Scientist: The target is a YbaB/EbfC DNA-binding family protein from Microbacterium: MMGEQATLLERMQLLQEQGVALQEQLRASRREVEREISAYVGTEAVQVTVSLTETGFPAELEIHGPAKDRSAAEYTAAVNTAFLVTQATGAALPIEASRAIIAAVTSGEEPPSLTISDDFGQLAVTASFGSVRSVHLEDQWVRSCSDRVLAEEILRVAQQAAKASDTFHRFE

The starting antibody Fv, numbered sequentially along its heavy (H:) and light (L:) chains, is: VH: QVQLQESGPGLVKPSETLSLTCTVSGYLKLPFPEDNWIRQPFGKGLEWMGYIDYSGSTNFNPSLKNRVTISRDTSKNQFSLKLSSVTAADTAVYYCARAKNTLTMEYWGQGTTVTVSS VL: DIQMTQSPSSLSASVGDRVTITCRASQDINILINWYQQKPGKAPKLLIYYDDNLASGVPSRFSGSGSGTDYTFTISSLQPEDIATYFCQQLYRYSATFGGGTKLEIK

The predicted pose of the binder on its target:
């Protein structure tokens, strides 16, 4: 009992240290991606803002400003940047999410995720551990819908994907 | 509407490779498809074999991982299954299925019976 | 890995009855469960996905609920066309496992 308890404490400390190192690695990667996207998008791109609940789930999404060329590439970049930046400045990842990311990095496999599409396959959201990882938009849909409709549908599907991808029971 | 149809030999000899193709019509409605293979031995339950997603990434049932290959030919609107080193235990109805949500098989083919026999 | 224990294996009920079928997972699957209907000689048909979402065109008499390891599929008022075998399916960690099935017959 005493020896097993000491071993458990040592293993928990190692996992915590690995989690901290991984978080720093993720922050550096996020900064690099942010710099690359900023250089690519320019100043006349559509603006997207995302807010999260206290538990990190998508709460609101708004699309503003004139689009440069109103393409799926422009809107996908703006939406994915908004999720990336907002989630990066939020709370630290839960320990179980950190473990999954560490396991994926050491094994070369992607973290567990799932994808949800709308009823017409015009948008898809991939999420992992309650966080949105990517949004994919179909070009004709982006060109044919108002920014308000796009924002509402993207948020709705993102909320479904985040909820389904949450492997922890959230205490509320 | 999406329609799926399995094709391939109904009889395969032990130790050989089972090869099936699924032809998909109406593909343009689902730009982000996940394509799956599922089998059902006669009188038994369903067994998921694996998928290939819209990005080309694959995942396979761990119990079959070393024997299963799934591929896609987008120019023909087809995806395929290969199962190597078959035995009588691989005799089953084989279904192809398409999902728009991860591992959620909304569209199914009619199934094709494959018998492994000398 | 994850085992799905589906019960009962067979069930007989009258038209208009409420029918329940359960699946228990060997570990927490976080609502990642689907339900299918399969009629003899036919492919399965998706009814419920991610625990409680109705698939397109599925009647509202079908429903799902549950959490953690325990999940329930319900037909609120059994109809003659509901004669089939029903399967649950988990989808945790990039894989799928089906339950053993429940054969539903009408008296």
């Amino acid at each position: 009992m005493m020896g097993e308890q000491a071993t458990l404490l040592e293993r928990m400390q190692l996992l915590q240290e690995q989690g901290v190192a991984l978080q720093e690695q993720l922050r550096a990667s996020r900064r690099e991606v942010e710099r690359e996207i900023s250089a690519y998008v320019g100043t006349e791109a559509v603006q997207v803002t995302v807010s999260l609940t206290e538990t990190g789930f998508p709460a609101e999404l708004e699309i503003h400003g004139p689009a440069k060329d109103r393409s799926a590439a422009e809107y996908t970049a703006a939406v994915n940047t908004a999720f990336l930046v907002t989630q990066a400045t939020g709370a630290a990842l839960p320990i179980e999410a950190s473990r999954a990311i560490i396991a994926a990095v050491t094994s070369g496999e992607e973290p567990p995720s799932l994808t949800i599409s709308d009823d017409f396959g015009q948008l898809a959201v991939t999420a992992s551990f309650g966080s949105v990882r990517s949004v994919h938009l179909e070009d004709q849909w982006v060109r044919s819908c108002s920014d308000r409709v796009l924002a509402e549908e993207i948020l709705r599907v993102a909320q479904q994907a985040a909820k389904a991808s949450d492997t922890f029971h959230r205490f509320e | 509407q999406v329609q799926l149809q399995e094709s391939g030999p109904g009889l395969v000899k032990p130790s050989e490779t089972l090869s099936l193709t699924c032809t998909v019509s109406g593909y343009l409605k689902l730009p982000f498809p996940e394509d799956n293979w599922i089998r059902q031995p006669f009188g038994k339950g369903l067994e998921w074999m694996g998928y290939i997603d819209y990005s080309g990434s694959t995942n396979f049932n761990p119990s079959l991982k070393n024997r299963v290959t799934i591929s896609r030919d987008t120019s023909k609107n087809q995806f395929s299954l290969k199962l190597s080193s078959v035995t009588a235990a691989d005799t089953a109805v084989y279904y192809c299925a398409r999902a728009k949500n991860t591992l959620t098989m909304e569209y199914w083919g009619q199934g094709t019976t494959v018998t492994v026999s000398s | 890995d994850i085992q799905m224990t589906q019960s009962p294996s067979s069930l007989s009920a009258s038209v208009g009855d409420r029918v329940t079928i359960t699946c228990r997972a060997s570990q927490d699957i976080n609502i990642l469960i689907n339900w299918y209907q399969q009629k003899p000689g036919k492919a399965p048909k998706l009814l419920i996905y991610y625990d409680d979402n109705l698939a397109s065109g599925v009647p509202s008499r079908f429903s799902g609920s549950g959490s953690g390891t325990d999940y329930t599929f319900t037909i609120s008022s059994l109809q003659p066309e509901d004669i089939a075998t029903y399967f649950c399916q988990q989808l945790y960690r990039y894989s799928a496992t089906f339950g053993g099935g429940t054969k539903l017959e009408i008296k």

Colleague: Every structure and outcome we discuss is a computed prediction, not a measurement.

Scientist: How do L:Leu32→Phe and L:Asn53→His together affect affinity?

Colleague: Predicted affinity falls sharply. L:Leu32, in CDR-L1, rests against the target's Leu114 and Ala164, while L:Asn53 has no lasting contact. The mutant cannot be placed reliably, so crowding by the larger ring is only a guess.

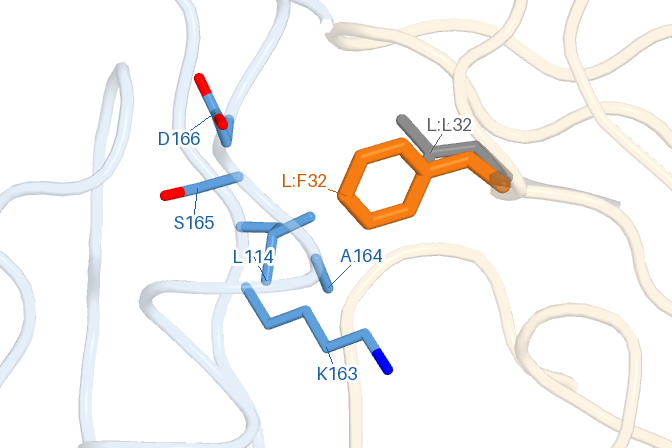
L:Leu32→Phe overlaid on the earlier pose near target Leu114 and Ala164, with the old side chain gray, the new one orange and target residues blue. Throughout, dashed lines are the polar contacts of just the one model drawn; the description keeps to bonds found in a majority of the models.

Scientist: Do H:Thr102→Ile and L:Tyr94→His weaken or strengthen the grip?

Colleague: They greatly weaken the predicted grip. H:Thr102, in CDR-H3, touches target Leu114 and hydrogen-bonds to the Thr115 backbone through both its backbone and its hydroxyl. L:Tyr94, in CDR-L3, lies against target Pro111 and Pro112, bonding to the former's backbone. Isoleucine lacks a hydroxyl, which may matter, but there is no dependable pose to check.

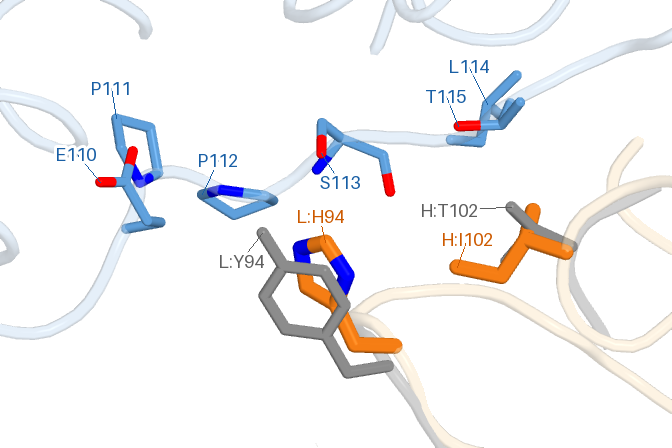
H:Thr102→Ile and L:Tyr94→His overlaid on the earlier pose, along target Glu110 to Thr115.

Scientist: Which way does binding move with L:Asn30→Ala and L:Leu32→Phe?

Colleague: Downward in the prediction. Alanine cannot keep the side-chain hydrogen bond from L:Asn30 to the target's Asp166 backbone, and the new pose is uncertain. L:Phe32 now appears in two losing mutants, though never alone.

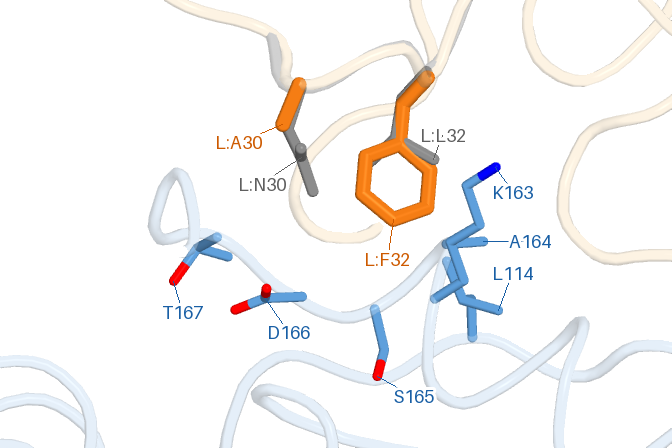
L:Asn30→Ala and L:Leu32→Phe overlaid on the earlier pose near target Leu114, Ala164 and Asp166.

Scientist: Evaluate the effect of H:Asn101→Ile with L:Tyr94→Val.

Colleague: Computed affinity drops steeply. H:Asn101 sits against target Ile116 and hydrogen-bonds to the Ser117 backbone. No trustworthy pose emerges, but both replacements remove polar groups that bonded to the target's backbone, a plausible cost.

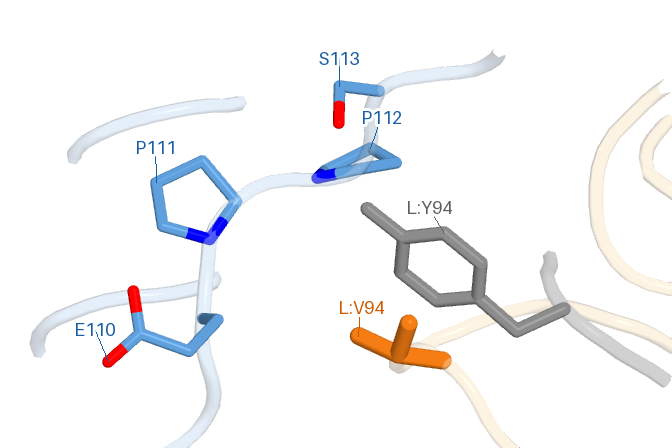
L:Tyr94→Val beside target Glu110 to Ser113.

Scientist: Is the grip tighter or looser with H:Asn101→Glu and L:Asp28→Asn?

Colleague: Far looser, as modelled, and the placement is unresolved. L:Asp28 has no stable contact to lose, so suspicion falls on H:Glu101, whose carboxylate cannot donate a hydrogen bond to target Ser117. The pairing leaves that unproven.

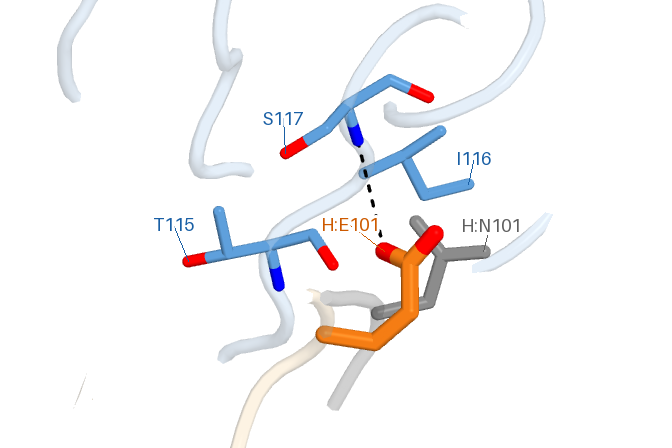
H:Asn101→Glu beside target Thr115, Ile116 and Ser117.

Scientist: For L:Asn30→Ser with L:Ile31→Val, what is the direction of any change?

Colleague: Strongly upward for predicted binding, and this mutant becomes the incumbent. L:Ser30 gives up the bond to target Asp166 and lies against Arg170, while L:31 makes no persistent contact before or after. The pose shifts: H:Pro31 meets target His136, H:Phe32 meets Thr115, and L:Asp52 forms a salt bridge with Lys163, although H:Tyr54 loses its hydrogen bond to His136. The smaller side chains may let the antibody settle differently, but neither earns the credit alone.

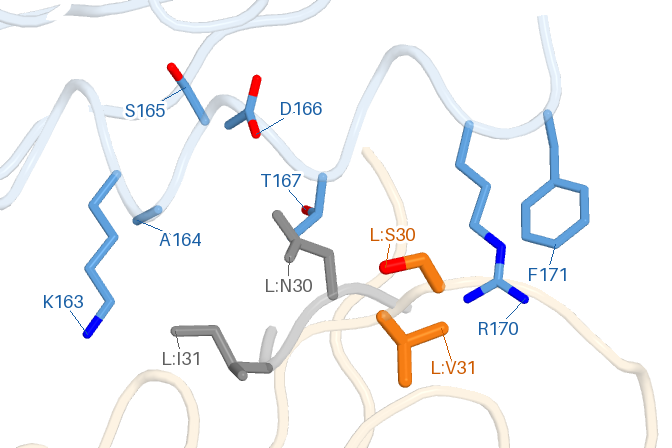
L:Asn30→Ser and L:Ile31→Val near target Asp166, Thr167 and Arg170.

Scientist: What does L:Ile29→Ala do to affinity?

Colleague: Nothing discernible in the prediction, so the incumbent stays. The isoleucine has no regular partner, and alanine only grazes target Phe171. Elsewhere, L:Tyr94 gains a bond to the target's Pro111 backbone while the L:Asp52 salt bridge goes, perhaps an even trade.

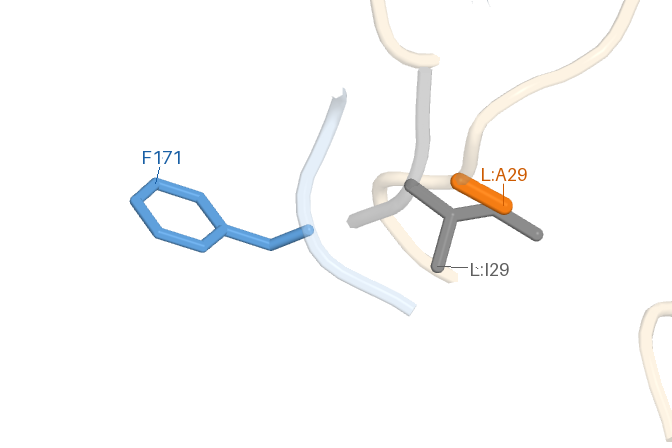
L:Ile29→Ala near target Phe171.

Scientist: Do H:Phe32→Trp and L:Asn53→Leu weaken or strengthen the hold?

Colleague: They strengthen the modelled hold, and both are carried forward. In CDR-H1, H:Phe32 touches target Thr115, Ala124 and His136. Tryptophan leaves Thr115, keeps the others and adds Gln122, Leu123, Leu137 and Glu138. H:Lys29 also reaches target Gly121 and Glu138, and H:Tyr54 regains its His136 bond. L:Leu53 loses a faint contact with target Gln160, while the L:Asp52 salt bridge and the H:Pro31 contact with His136 disappear. The broad indole covering more strand surface is the likelier cause, though it is not isolated.

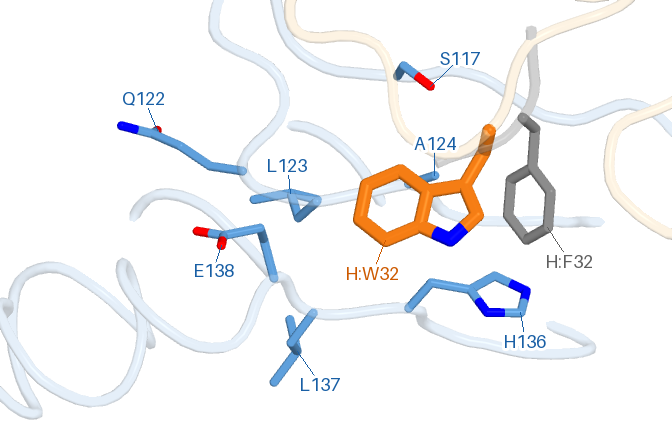
H:Phe32→Trp among target Gln122 to Ala124 and His136 to Glu138.

Scientist: Does binding go up or down with L:Arg93→Ile?

Colleague: Neither, by the prediction, and the arginine stays. Both side chains contact target Pro112. Isoleucine exchanges a salt bridge with target Glu172 for packing against Phe168, so nonpolar contact may offset the lost charge pair.

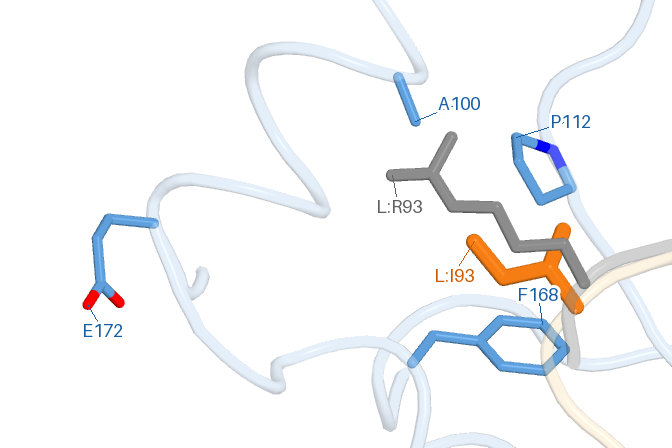
L:Arg93→Ile near target Pro112, Phe168 and Glu172.

Scientist: Evaluate H:Leu30→Phe for its effect on affinity.

Colleague: Expected affinity decreases. Leucine just brushes target Ser117, and phenylalanine finds no lasting partner. H:Lys29 comes away from target Gly121 and Glu138, and H:Lys100 stops packing against Ser117, suggesting that the ring disturbs its neighbours.

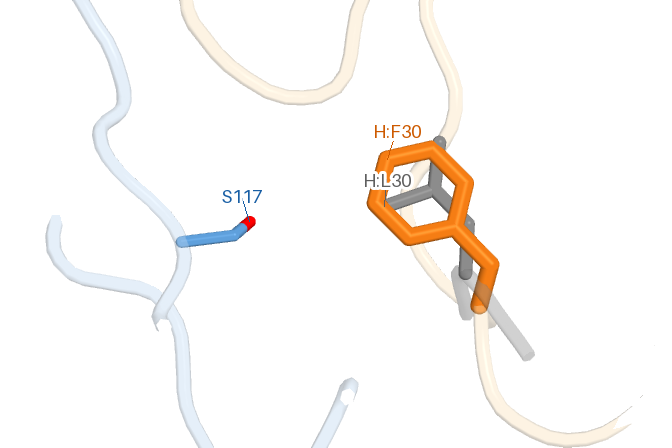
H:Leu30→Phe near target Ser117.

Scientist: Does L:Tyr94→Asn loosen or tighten the grip?

Colleague: It tightens the predicted grip, giving a new incumbent. Tyrosine hydrogen-bonds to the backbone of target Glu110 and Pro111, whereas asparagine bonds to that of Ser113, still touching Pro112. Next door, L:Arg93 gains packing with target Phe129 and a bond to the Phe168 backbone. H:Tyr54 adds a bond to target Thr126, though L:Ser30 leaves Arg170. A shorter polar side chain may let CDR-L3 fit more closely.

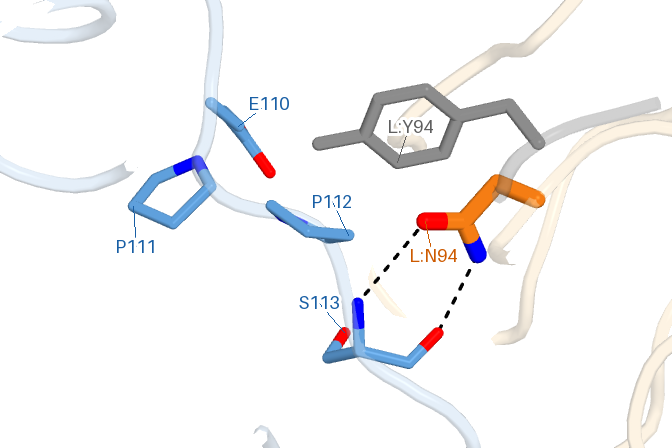
L:Tyr94→Asn beside target Glu110 to Ser113.

Scientist: Which direction does binding take with H:Lys100→Met and L:Ile29→Met?

Colleague: Steeply downward, as computed. H:Met100 keeps the backbone bond to target Ser117 and touches Asp119, but cannot form lysine's salt bridge with it. L:Met29 loses a glancing contact with target Phe171. H:Lys29 also loses target Gly121 and its Glu138 salt bridge, while L:Leu32 gains Phe168. Lost charge pairing is a reasonable explanation, although either replacement could contribute.

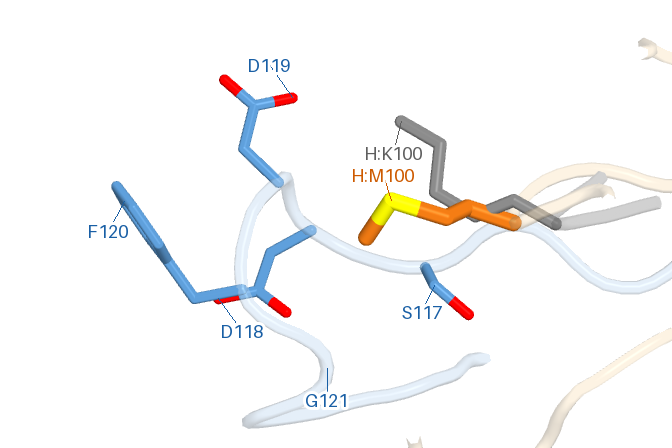
H:Lys100→Met beside target Ser117 to Gly121, including Asp119.

Scientist: How does affinity respond to H:Leu30→Phe with H:Tyr54→Leu?

Colleague: Modelled affinity decreases greatly. H:Tyr54, in CDR-H2, lies against target Thr115 and His136 and hydrogen-bonds to Thr126 and His136. Leucine keeps none of this, and H:Phe30 merely skims target Gly121. The pose moves, H:Trp32 loses target Gln122 and Leu123, and the H:Lys29 salt bridge breaks. H:Phe30 is already unfavorable alone, so the tyrosine's loss probably explains only part of the drop.

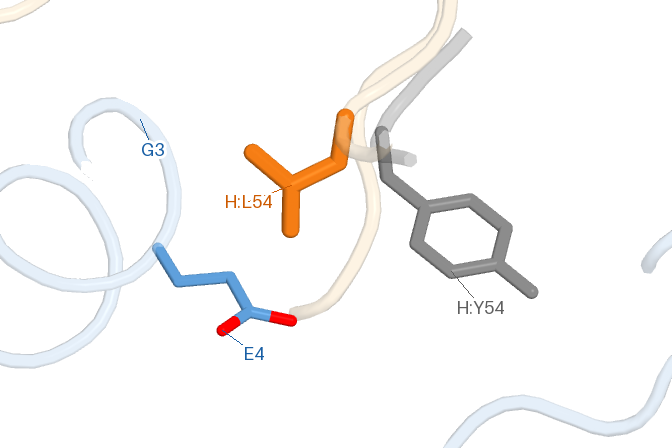
H:Tyr54→Leu with the old binder overlaid on the new pose, near target Gly3 and Glu4.

Scientist: Do H:Trp32→Phe and H:Tyr54→His strengthen or weaken the hold?

Colleague: They weaken the predicted hold severely. Phenylalanine retreats to target Thr115, Ala124 and His136, and histidine makes no sustained contact. In the shifted pose, H:Lys29 loses target Gly121 and Glu138, while H:Pro31 meets His136, L:Asp52 pairs with Lys163 and L:Leu53 touches Gln160. Those gains apparently cannot replace what the larger rings provide.

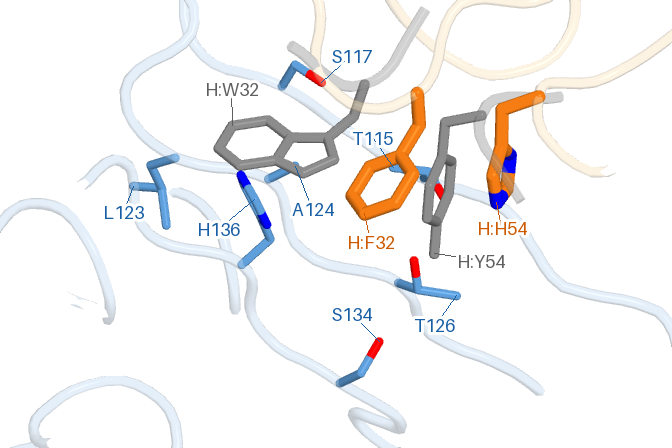
H:Trp32→Phe and H:Tyr54→His near target Thr115, Ala124, Thr126 and His136.

Scientist: Which design comes out best overall?

Colleague: The incumbent carrying H:Phe32→Trp, L:Asn30→Ser, L:Ile31→Val, L:Asn53→Leu and L:Tyr94→Asn. It is predicted to bind far better than the start, with a confidently modelled interface: VH: QVQLQESGPGLVKPSETLSLTCTVSGYLKLPWPEDNWIRQPFGKGLEWMGYIDYSGSTNFNPSLKNRVTISRDTSKNQFSLKLSSVTAADTAVYYCARAKNTLTMEYWGQGTTVTVSS VL: DIQMTQSPSSLSASVGDRVTITCRASQDISVLINWYQQKPGKAPKLLIYYDDLLASGVPSRFSGSGSGTDYTFTISSLQPEDIATYFCQQLYRNSATFGGGTKLEIK

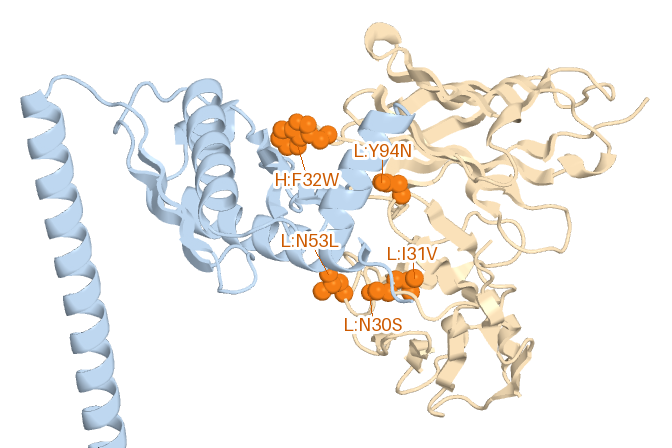
The whole final complex, with the target pale blue, the binder pale orange and side chains that differ from the start as orange spheres.

Scientist: What does this target want from a binder?

Colleague: The predictions favor polar H:Asn101 and H:Thr102 bonding to the backbone of the target's Leu114 to Ser117 strand, and positive H:Lys100 and H:Lys29 facing its Asp119 and Glu138. They favor large aromatics around target His136: tryptophan at H:32 for coverage and tyrosine at H:54 for hydrogen bonds. On the light chain, they favor the small L:Ser30 and L:Val31 pair, L:Leu32 and L:Tyr50 against target Ala164, and a short hydrogen-bonding asparagine at L:94. L:93 accepts arginine or isoleucine.

They disfavor phenylalanine at H:30. On the less certain evidence of paired replacements, they also disfavor phenylalanine at L:32, smaller side chains at H:32 and H:54, and removing CDR-H3's hydrogen-bond donors or positive charge.